Biochemist: How does an antibody grip a surface where aromatic rings and valines lie among exposed backbone and charged side chains? That is the problem at this site on an Asp23/Gls24 family envelope stress response protein from Candidatus Bipolaricaulota.

The target: MARDEELIGESPEEGQISISRDVIATIAGLAAVDVAGVAPPRGGTMPRGEAVRRLVEVELSEGRVRLALKVGVLYGHAVQEVAQALQTRVKAEVEKMTALPVDEVNVEVVRVVFPEEGRRKGRSS

The starting antibody Fv: VH: QITLKESGPTLVKPTQTLTLTCTFSGFSLSTPGVTVSWIRQPPGKALEWLALILGNDSTLNNPSLKSRLTVTKDTSKNQVVLTMTNMDPVDTATYYCARNLGTRGHDYWGQGTLVTVSS VL: DIQMTQSPSSLSTSVGDRVTITCRASQGVDDELAWYQQKPGKAPKLLIYEASNLYSGVASRFSGSGSGTDFTFTISSLQPEDVATYFCQQQYELPWTFGQGTKLEIK

The two are predicted to dock like this:
């Protein structure tokens, strides 16, 4: 289902600028994949380009943003530190690029990527 | 010889906090890829994974119980502790701790401890 | 959450028969599926991991196959000591989830 867009006009004299939920999701996803210790939520490689928006659910209401991320974490990285870095980096980048306030960045860790897992799957191909 | 054993109360009242200790031997959580899970089984029902603890003190909890669960460890004592708040009769189950090796599953289990939640 | 559905829920058959139990995931789990045996009053015992790998010390009459969403567990020739409940479990996505179990009995 297509997501609703919300009009975000700053002033009547300047016209209106519309920011789609897909644009917000892409900005958030690009920021997320750059955080140390972040891994794909499913097997394989980290999504790139516009595909990064699959990591992100966006709630946009009355010009305010709430984000939910599903990610994996690499074994050996502290899960809480990775989650906090995600919250900080994603909030900062979305607010910078869109000028919309981000009220929440919810991080759900759905996978731990173990050393043998990467080695086993990479070699089987 | 790898062993795990659950200990703690077998009867708790509704709203009380449950604390269970898993004492293990024959392996270390410091070994890469070795983790410990808490898993429960209500009488006659499916197993439910509760939480995972890693050697670096990171934990991951089942989201359906996330606010109720705390898992900690004491590496010097080879112990992992589950704390579960606000117990309810639906939480009556046999509680297990088990060693997990990532994609190789849970290869050693404790014998389990039945916890009954009743007035 | 990924739901794991086993079939059948119970099975009664004879010593020496071939036993087949299936497990279906609501979403693909690659090969990250394990099979466990549980006898009354005891903890589960790991039999098969990564869909088809026999755990060390497990009898060769046990086997597993499948990938993605559909998995099969087989006992090639049922023995009296195989009376138990059998569970599948996915480890692809947290929370890890188990099938409801298949109770195996001997006629």
């Amino acid at each position: 289902m297509a997501r609703d867009e919300e009009l975000i006009g700053e002033s009547p004299e300047e016209g209106q600028i519309s920011i789609s939920r897909d644009v917000i999701a892409t900005i958030a996803g690009l920021a997320a994949v750059d955080v140390a210790g972040v891994a794909p939520p499913r097997g394989g490689t980290m999504p790139r380009g516009e595909a990064v928006r699959r990591l992100v659910e966006v709630e946009l209401s009355e010009g305010r943003v709430r984000l939910a991320l599903k990610v994996g974490v690499l074994y050996g990285h502290a899960v809480q530190e990775v989650a906090q870095a995600l919250q900080t980096r994603v909030k900062a980048e979305v607010e910078k690029m869109t000028a919309l306030p981000v009220d929440e960045v919810n991080v759900e860790v759905v996978r731990v990527v173990f050393p043998e897992e990467g080695r086993r799957k990479g070699r089987s191909s | 010889q790898i062993t795990l054993k659950e200990s703690g109360p077998t009867l708790v009242k509704p709203t009380q906090t449950l604390t269970l200790t898993c004492t293990f031997s024959g392996f270390s959580l410091s070994t890469p890829g070795v983790t410990v899970s808490w898993i429960r089984q209500p009488p006659g029902k499916a197993l439910e994974w509760l939480a995972l603890i890693l050697g670096n003190d990171s934990t991951l909890n089942n989201p359906s119980l996330k606010s109720r669960l705390t898992v900690t460890k004491d590496t010097s004592k080879n112990q992992v502790v589950l704390t579960m708040t606000n117990m309810d009769p639906v939480d009556t189950a046999t509680y297990y701790c088990a060693r997990n090796l990532g994609t190789r599953g849970h290869d050693y289990w404790g014998q389990g401890t039945l916890v009954t939640v009743s007035s | 959450d990924i739901q794991m559905t086993q079939s059948p829920s119970s099975l009664s058959t004879s010593v020496g028969d071939r036993v087949t139990i299936t497990c279906r995931a609501s979403q693909g789990v690659d090969d990250e599926l394990a099979w466990y045996q549980q006898k009354p009053g005891k903890a589960p015992k790991l039999l098969i991991y990564e869909a088809s790998n026999l755990y060390s010390g497990v009898a060769s009459r046990f086997s597993g196959s499948g990938s993605g969403t559909d998995f099969t567990f087989t006992i090639s020739s049922l023995q009296p000591e195989d009376v138990a409940t059998y569970f599948c479990q996915q480890q692809y996505e947290l929370p890890w989830t188990f099938g409801q179990g298949t109770k195996l009995e001997i006629k």

Structural biologist: It has to cover greasy surface without leaving polar groups unpaired. All structures and outcomes here are computed by a model, with no binding measured. Antibody residues are marked heavy or light, the others belong to the target, and numbering is sequential along each chain.

Biochemist: The first candidate is heavy P32R+L101R+H106F. What happens?

Structural biologist: Heavy P32 only grazes Y75, while heavy L101 and H106 have no consistent target partner. By the model, this candidate is more likely to bind, so it becomes the incumbent, the design we build on and compare against. Heavy R32 lies against P115, and the other two still make no lasting contact. Light Y92 gains a hydrogen bond to the G43 backbone and packing against R111, while the light G28 backbone bonds to R42. The loops may settle differently, but no single replacement can take the credit.

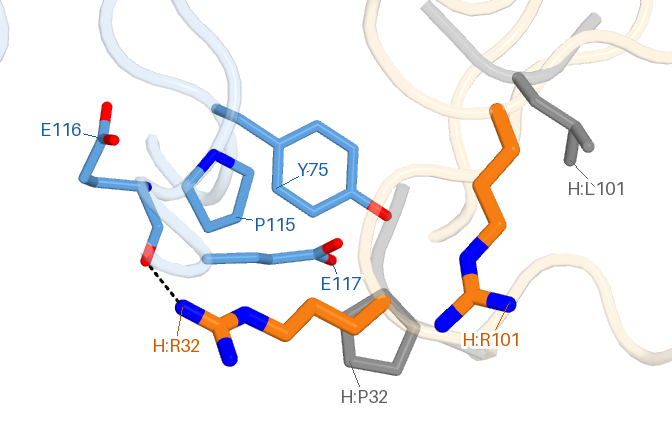
Heavy P32R+L101R, with old side chains gray, new ones orange, and target Y75, P115, E116 and E117 blue. Here and below, any dashes link polar atoms that lie close in one sampled model; the description keeps to bonds found in a majority of the models.

Biochemist: What about light E93L?

Structural biologist: Light E93 forms a salt bridge with R42. The model makes the leucine version more likely to bind, and it takes over as incumbent. Light L93 rests on V110, light L94 gains R111, and light W96 meets F114, although the light G28 bond goes. Covering nonpolar surface is probably worth more here than a charge pair competing with water.

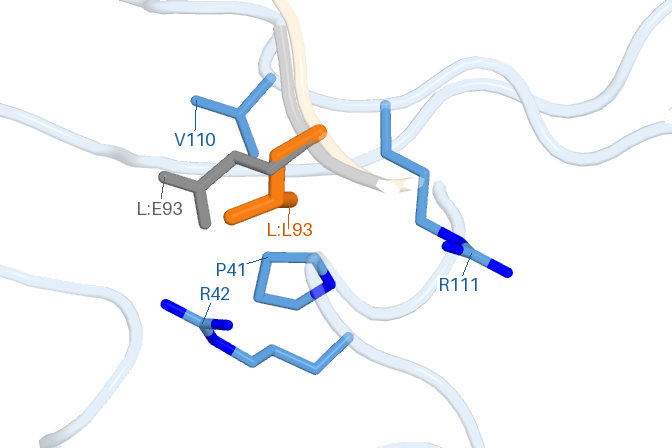
Light E93L beside target P41, R42, V110 and R111.

Biochemist: And heavy R32M+L60Y together with light N53E?

Structural biologist: Heavy R32 touches P115, heavy L60 sits against V79 and V109, and light N53 brushes K121 and G122. Binding is predicted to be far less likely, so the incumbent stays. Heavy M32 reaches both Y75 and P115, heavy Y60 adds V112, and light E53 has no regular partner. Despite some other gains, light Y92 loses its backbone hydrogen bond to R111. The bulkier tyrosine might shift the antibody on the valines, but the three effects cannot be separated.

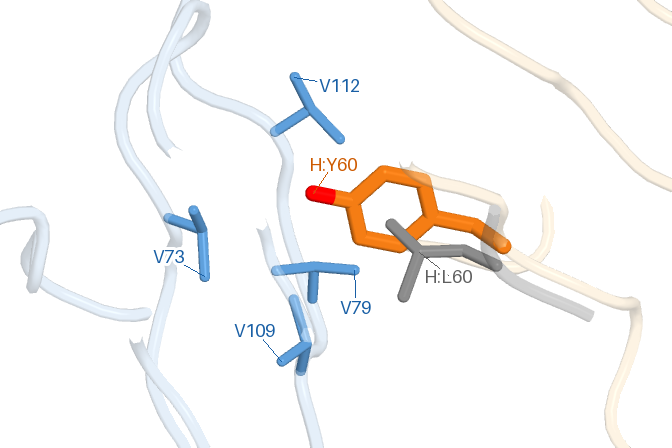
Heavy L60Y among target V73, V79, V109 and V112.

Biochemist: How does heavy L54M fare?

Structural biologist: Heavy L54 leans on Y75. With methionine, the antibody is more likely to bind in the model, and this is the new incumbent. The partner is still Y75, so the contacts alone do not explain the gain. A flexible, unbranched side chain with a polarizable sulfur may fit the ring better.

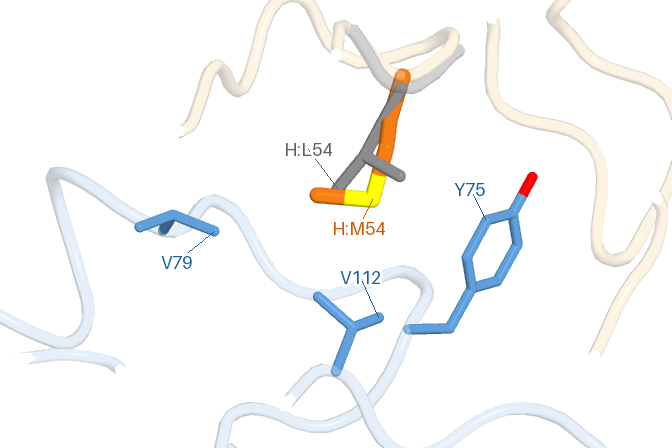
Heavy L54M with target Y75, V79 and V112.

Biochemist: What does heavy S58K do in the same loop?

Structural biologist: Heavy S58 nestles against V79 and hydrogen-bonds to its backbone. The model rates this candidate far less likely to bind, and serine is kept. Lysine lies along G76, H77 and A78 instead, and both the V79 bond and the one from heavy N56 to the H77 backbone disappear. I infer that a short hydroxyl side chain allows a close approach to the target backbone that lysine disrupts.

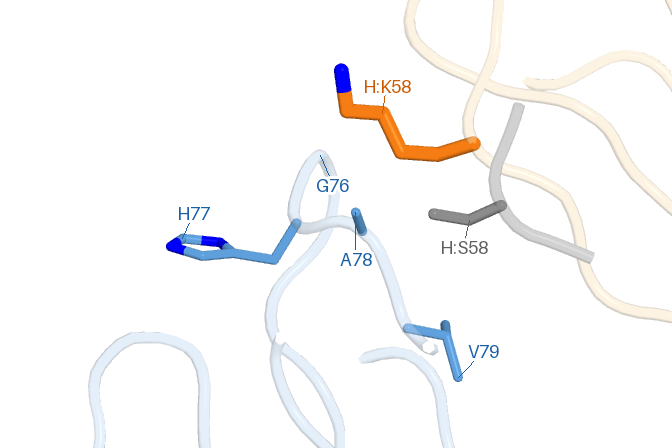
Heavy S58K alongside target G76, H77, A78 and V79.

Biochemist: What comes of light L93Y?

Structural biologist: Light L93 contacts V110. The predicted chance of binding is about the same, so leucine remains. Tyrosine keeps V110 and adds R42, but the extra reach apparently brings no net benefit.

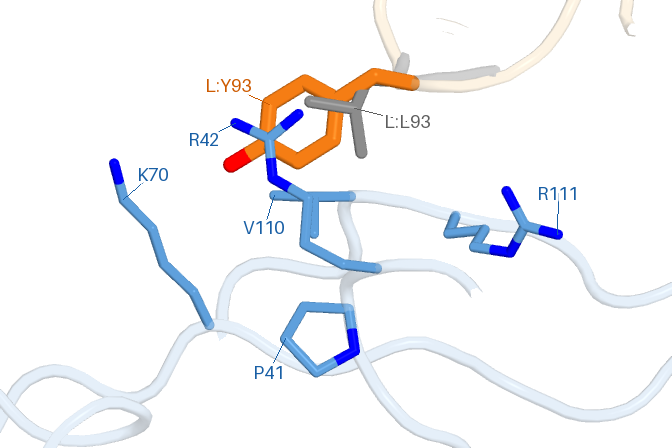
Light L93Y near target P41, R42, V110 and R111.

Biochemist: Suppose the replacements are heavy R32P+T35I+T103N.

Structural biologist: Heavy R32 meets P115, heavy T35 touches Y75 and F114, and heavy T103 skims F114 and R119. By the model, this candidate is about as likely to bind as the incumbent, which stays. Proline gives up P115 and only grazes Y75, while isoleucine and asparagine keep their predecessors' partners. R111 loses its salt bridge to light E32 and its backbone bond with light Y92, and light W96 leaves F114. Heavy R32 may therefore be dispensable, unless the accompanying replacements compensate.

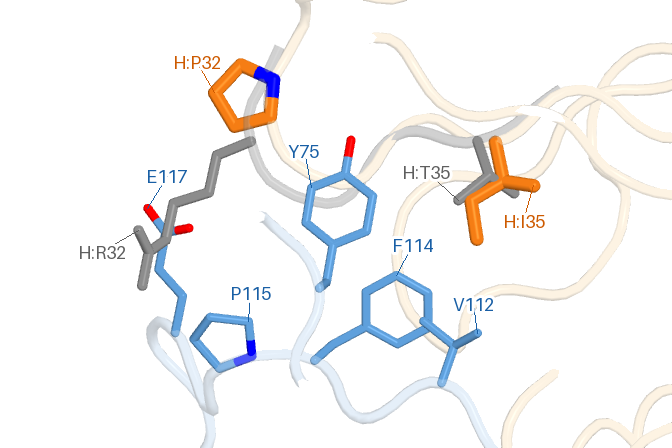
Heavy R32P+T35I with target Y75, V112, F114, P115 and E117.

Biochemist: And heavy G102Y?

Structural biologist: Heavy G102 hardly reaches F114. The model finds binding neither more nor less likely, and glycine is retained. Tyrosine spreads over F114, P115, E117 and G118 and hydrogen-bonds to E117, which heavy R32 now touches too. However, light W96 loses F114, and heavy R104 comes near the similarly charged R123. The gains and costs may cancel.

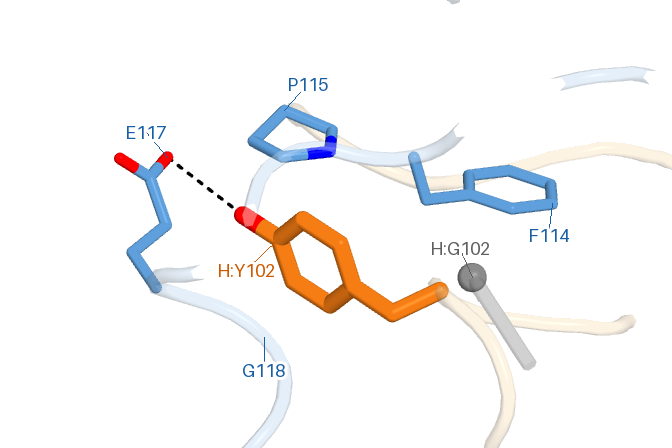
Heavy G102Y beside target F114, P115, E117 and G118.

Biochemist: Next door, what about heavy T103H?

Structural biologist: Heavy T103 makes only glancing contact with F114 and R119. The modelled likelihood of binding holds level, so the incumbent stands. Histidine does settle against F114, but that may add little when heavy T35 and light W96 already cover the ring.

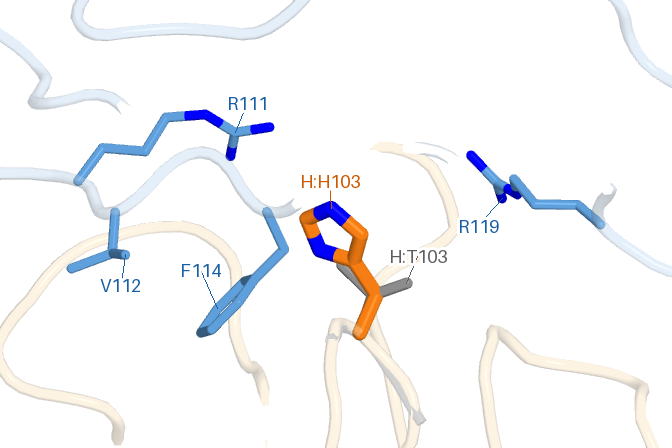
Heavy T103H with target R111, V112, F114 and R119.

Biochemist: How does light D31Y compare?

Structural biologist: In the incumbent, light D31 has a salt bridge to R119. The two designs are about equally likely to bind, by the model, and aspartate stays. Tyrosine lies against R123 and hydrogen-bonds to the S124 backbone. Either the trade is even, or contacts with this end of the target matter little.

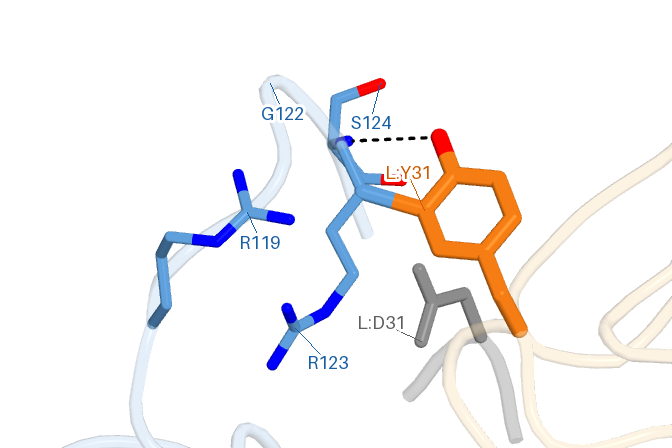
Light D31Y near target R119, G122, R123 and S124.

Biochemist: What happens with light L93F?

Structural biologist: The starting point is again leucine against V110. Prediction shows no real change in the chance of binding, and leucine is kept. Phenylalanine rests on R42 and R111 instead. Since leucine, tyrosine and phenylalanine perform alike, the advantage over glutamate probably comes from a sizeable uncharged side chain more than from touching V110 specifically.

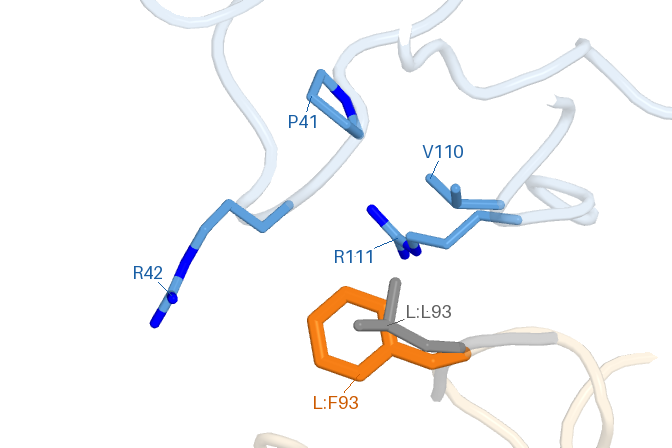
Light L93F beside target P41, R42, V110 and R111.

Biochemist: And heavy T31P?

Structural biologist: Heavy T31 hydrogen-bonds to Y75 through its backbone. This candidate is less likely to bind, according to the model, and is set aside. Proline only brushes Y75, and heavy G33 also loses its backbone bond to that residue, although heavy M54 gains V112. Proline has no amide hydrogen and restricts the backbone, so it plausibly distorts the loop holding Y75.

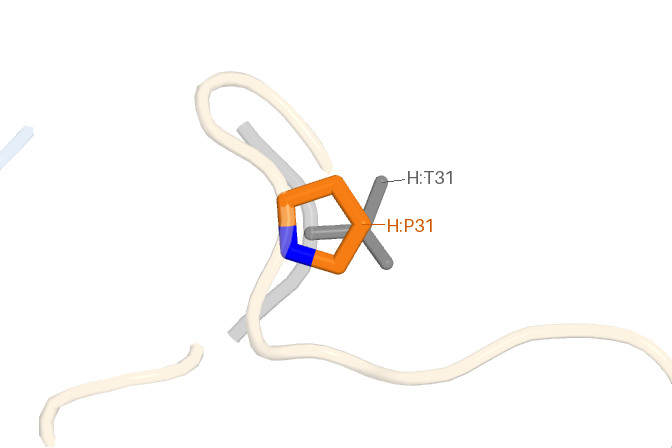
Heavy T31P, with no target residue close enough to be drawn.

Biochemist: What is the effect of light E50H?

Structural biologist: Light E50 lies against R119. Binding comes out about as likely as before in the model, so glutamate remains. Histidine finds no stable partner, which suggests that this contact contributes little.

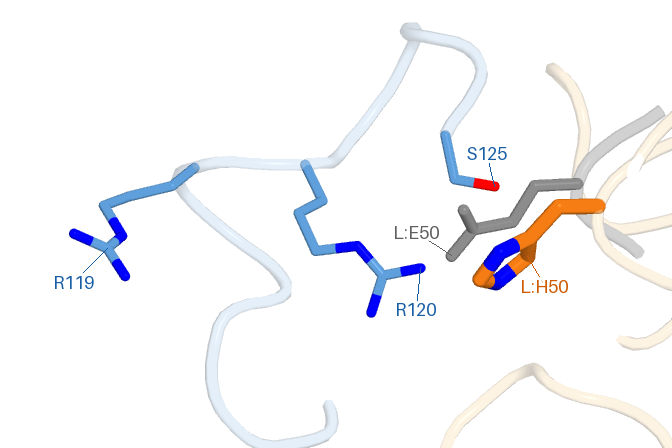
Light E50H with target R119, R120 and S125.

Biochemist: What about light Y92H?

Structural biologist: Light Y92 presses against R42 and R111, hydrogen-bonds to the G43 backbone, and uses its own backbone to bond with R111. The model sees a similar likelihood of binding, leaving the incumbent in place. Histidine only skims those residues and V110, while light D31 gains a salt bridge to R120. That might compensate, but the contacts do not really explain why the losses cost so little.

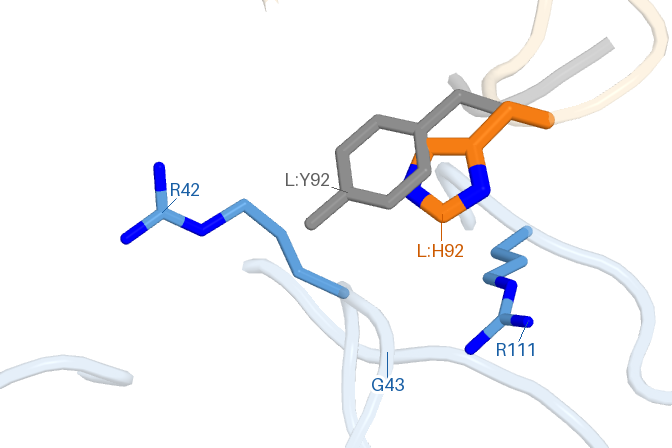
Light Y92H near target R42, G43 and R111.

Biochemist: Which design is best overall?

Structural biologist: The one carrying heavy P32R+L54M+L101R+H106F and light E93L. By the model, it is far more likely to bind than the starting antibody, and its interface is predicted with confidence.

Its sequences: VH: QITLKESGPTLVKPTQTLTLTCTFSGFSLSTRGVTVSWIRQPPGKALEWLALIMGNDSTLNNPSLKSRLTVTKDTSKNQVVLTMTNMDPVDTATYYCARNRGTRGFDYWGQGTLVTVSS VL: DIQMTQSPSSLSTSVGDRVTITCRASQGVDDELAWYQQKPGKAPKLLIYEASNLYSGVASRFSGSGSGTDFTFTISSLQPEDVATYFCQQQYLLPWTFGQGTKLEIK

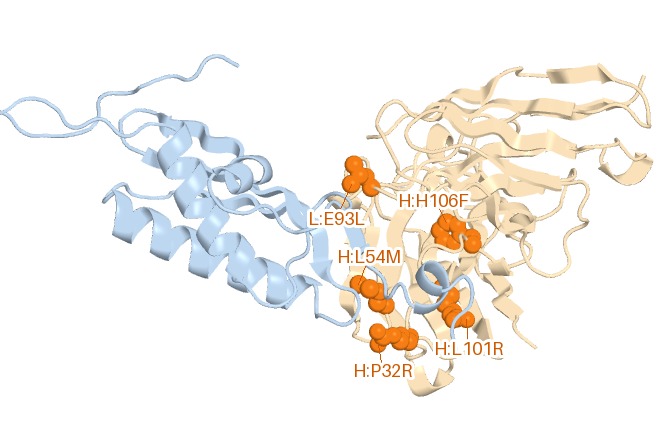
The whole final complex, with the target pale blue, the antibody pale orange, and side chains that differ from the start as orange spheres.

Biochemist: So what does this target want from a binder?

Structural biologist: The predictions favor backbone hydrogen bonds surrounded by nonpolar packing. The backbone of heavy T31, G33 and V34 holds Y75, with methionine preferred to leucine at heavy 54. Small, polar heavy N56 and S58 bond to the backbone at G76, H77 and V79. Heavy L60 covers V79 and V109, heavy T35 and light W96 meet F114, and light L94 pairs backbone to backbone with V110. Beside it, light 93 does better with a bulky uncharged residue than with glutamate.

They also favor keeping heavy R32, R101 and F106, whose separate roles are unresolved. They disfavor proline at heavy 31, lysine at heavy 58, and the combination of heavy R32M+L60Y with light N53E. Heavy 102 and 103 and light 31, 50 and 92 tolerate the replacements tried without improving, so extra contact alone is no reason to expect tighter binding.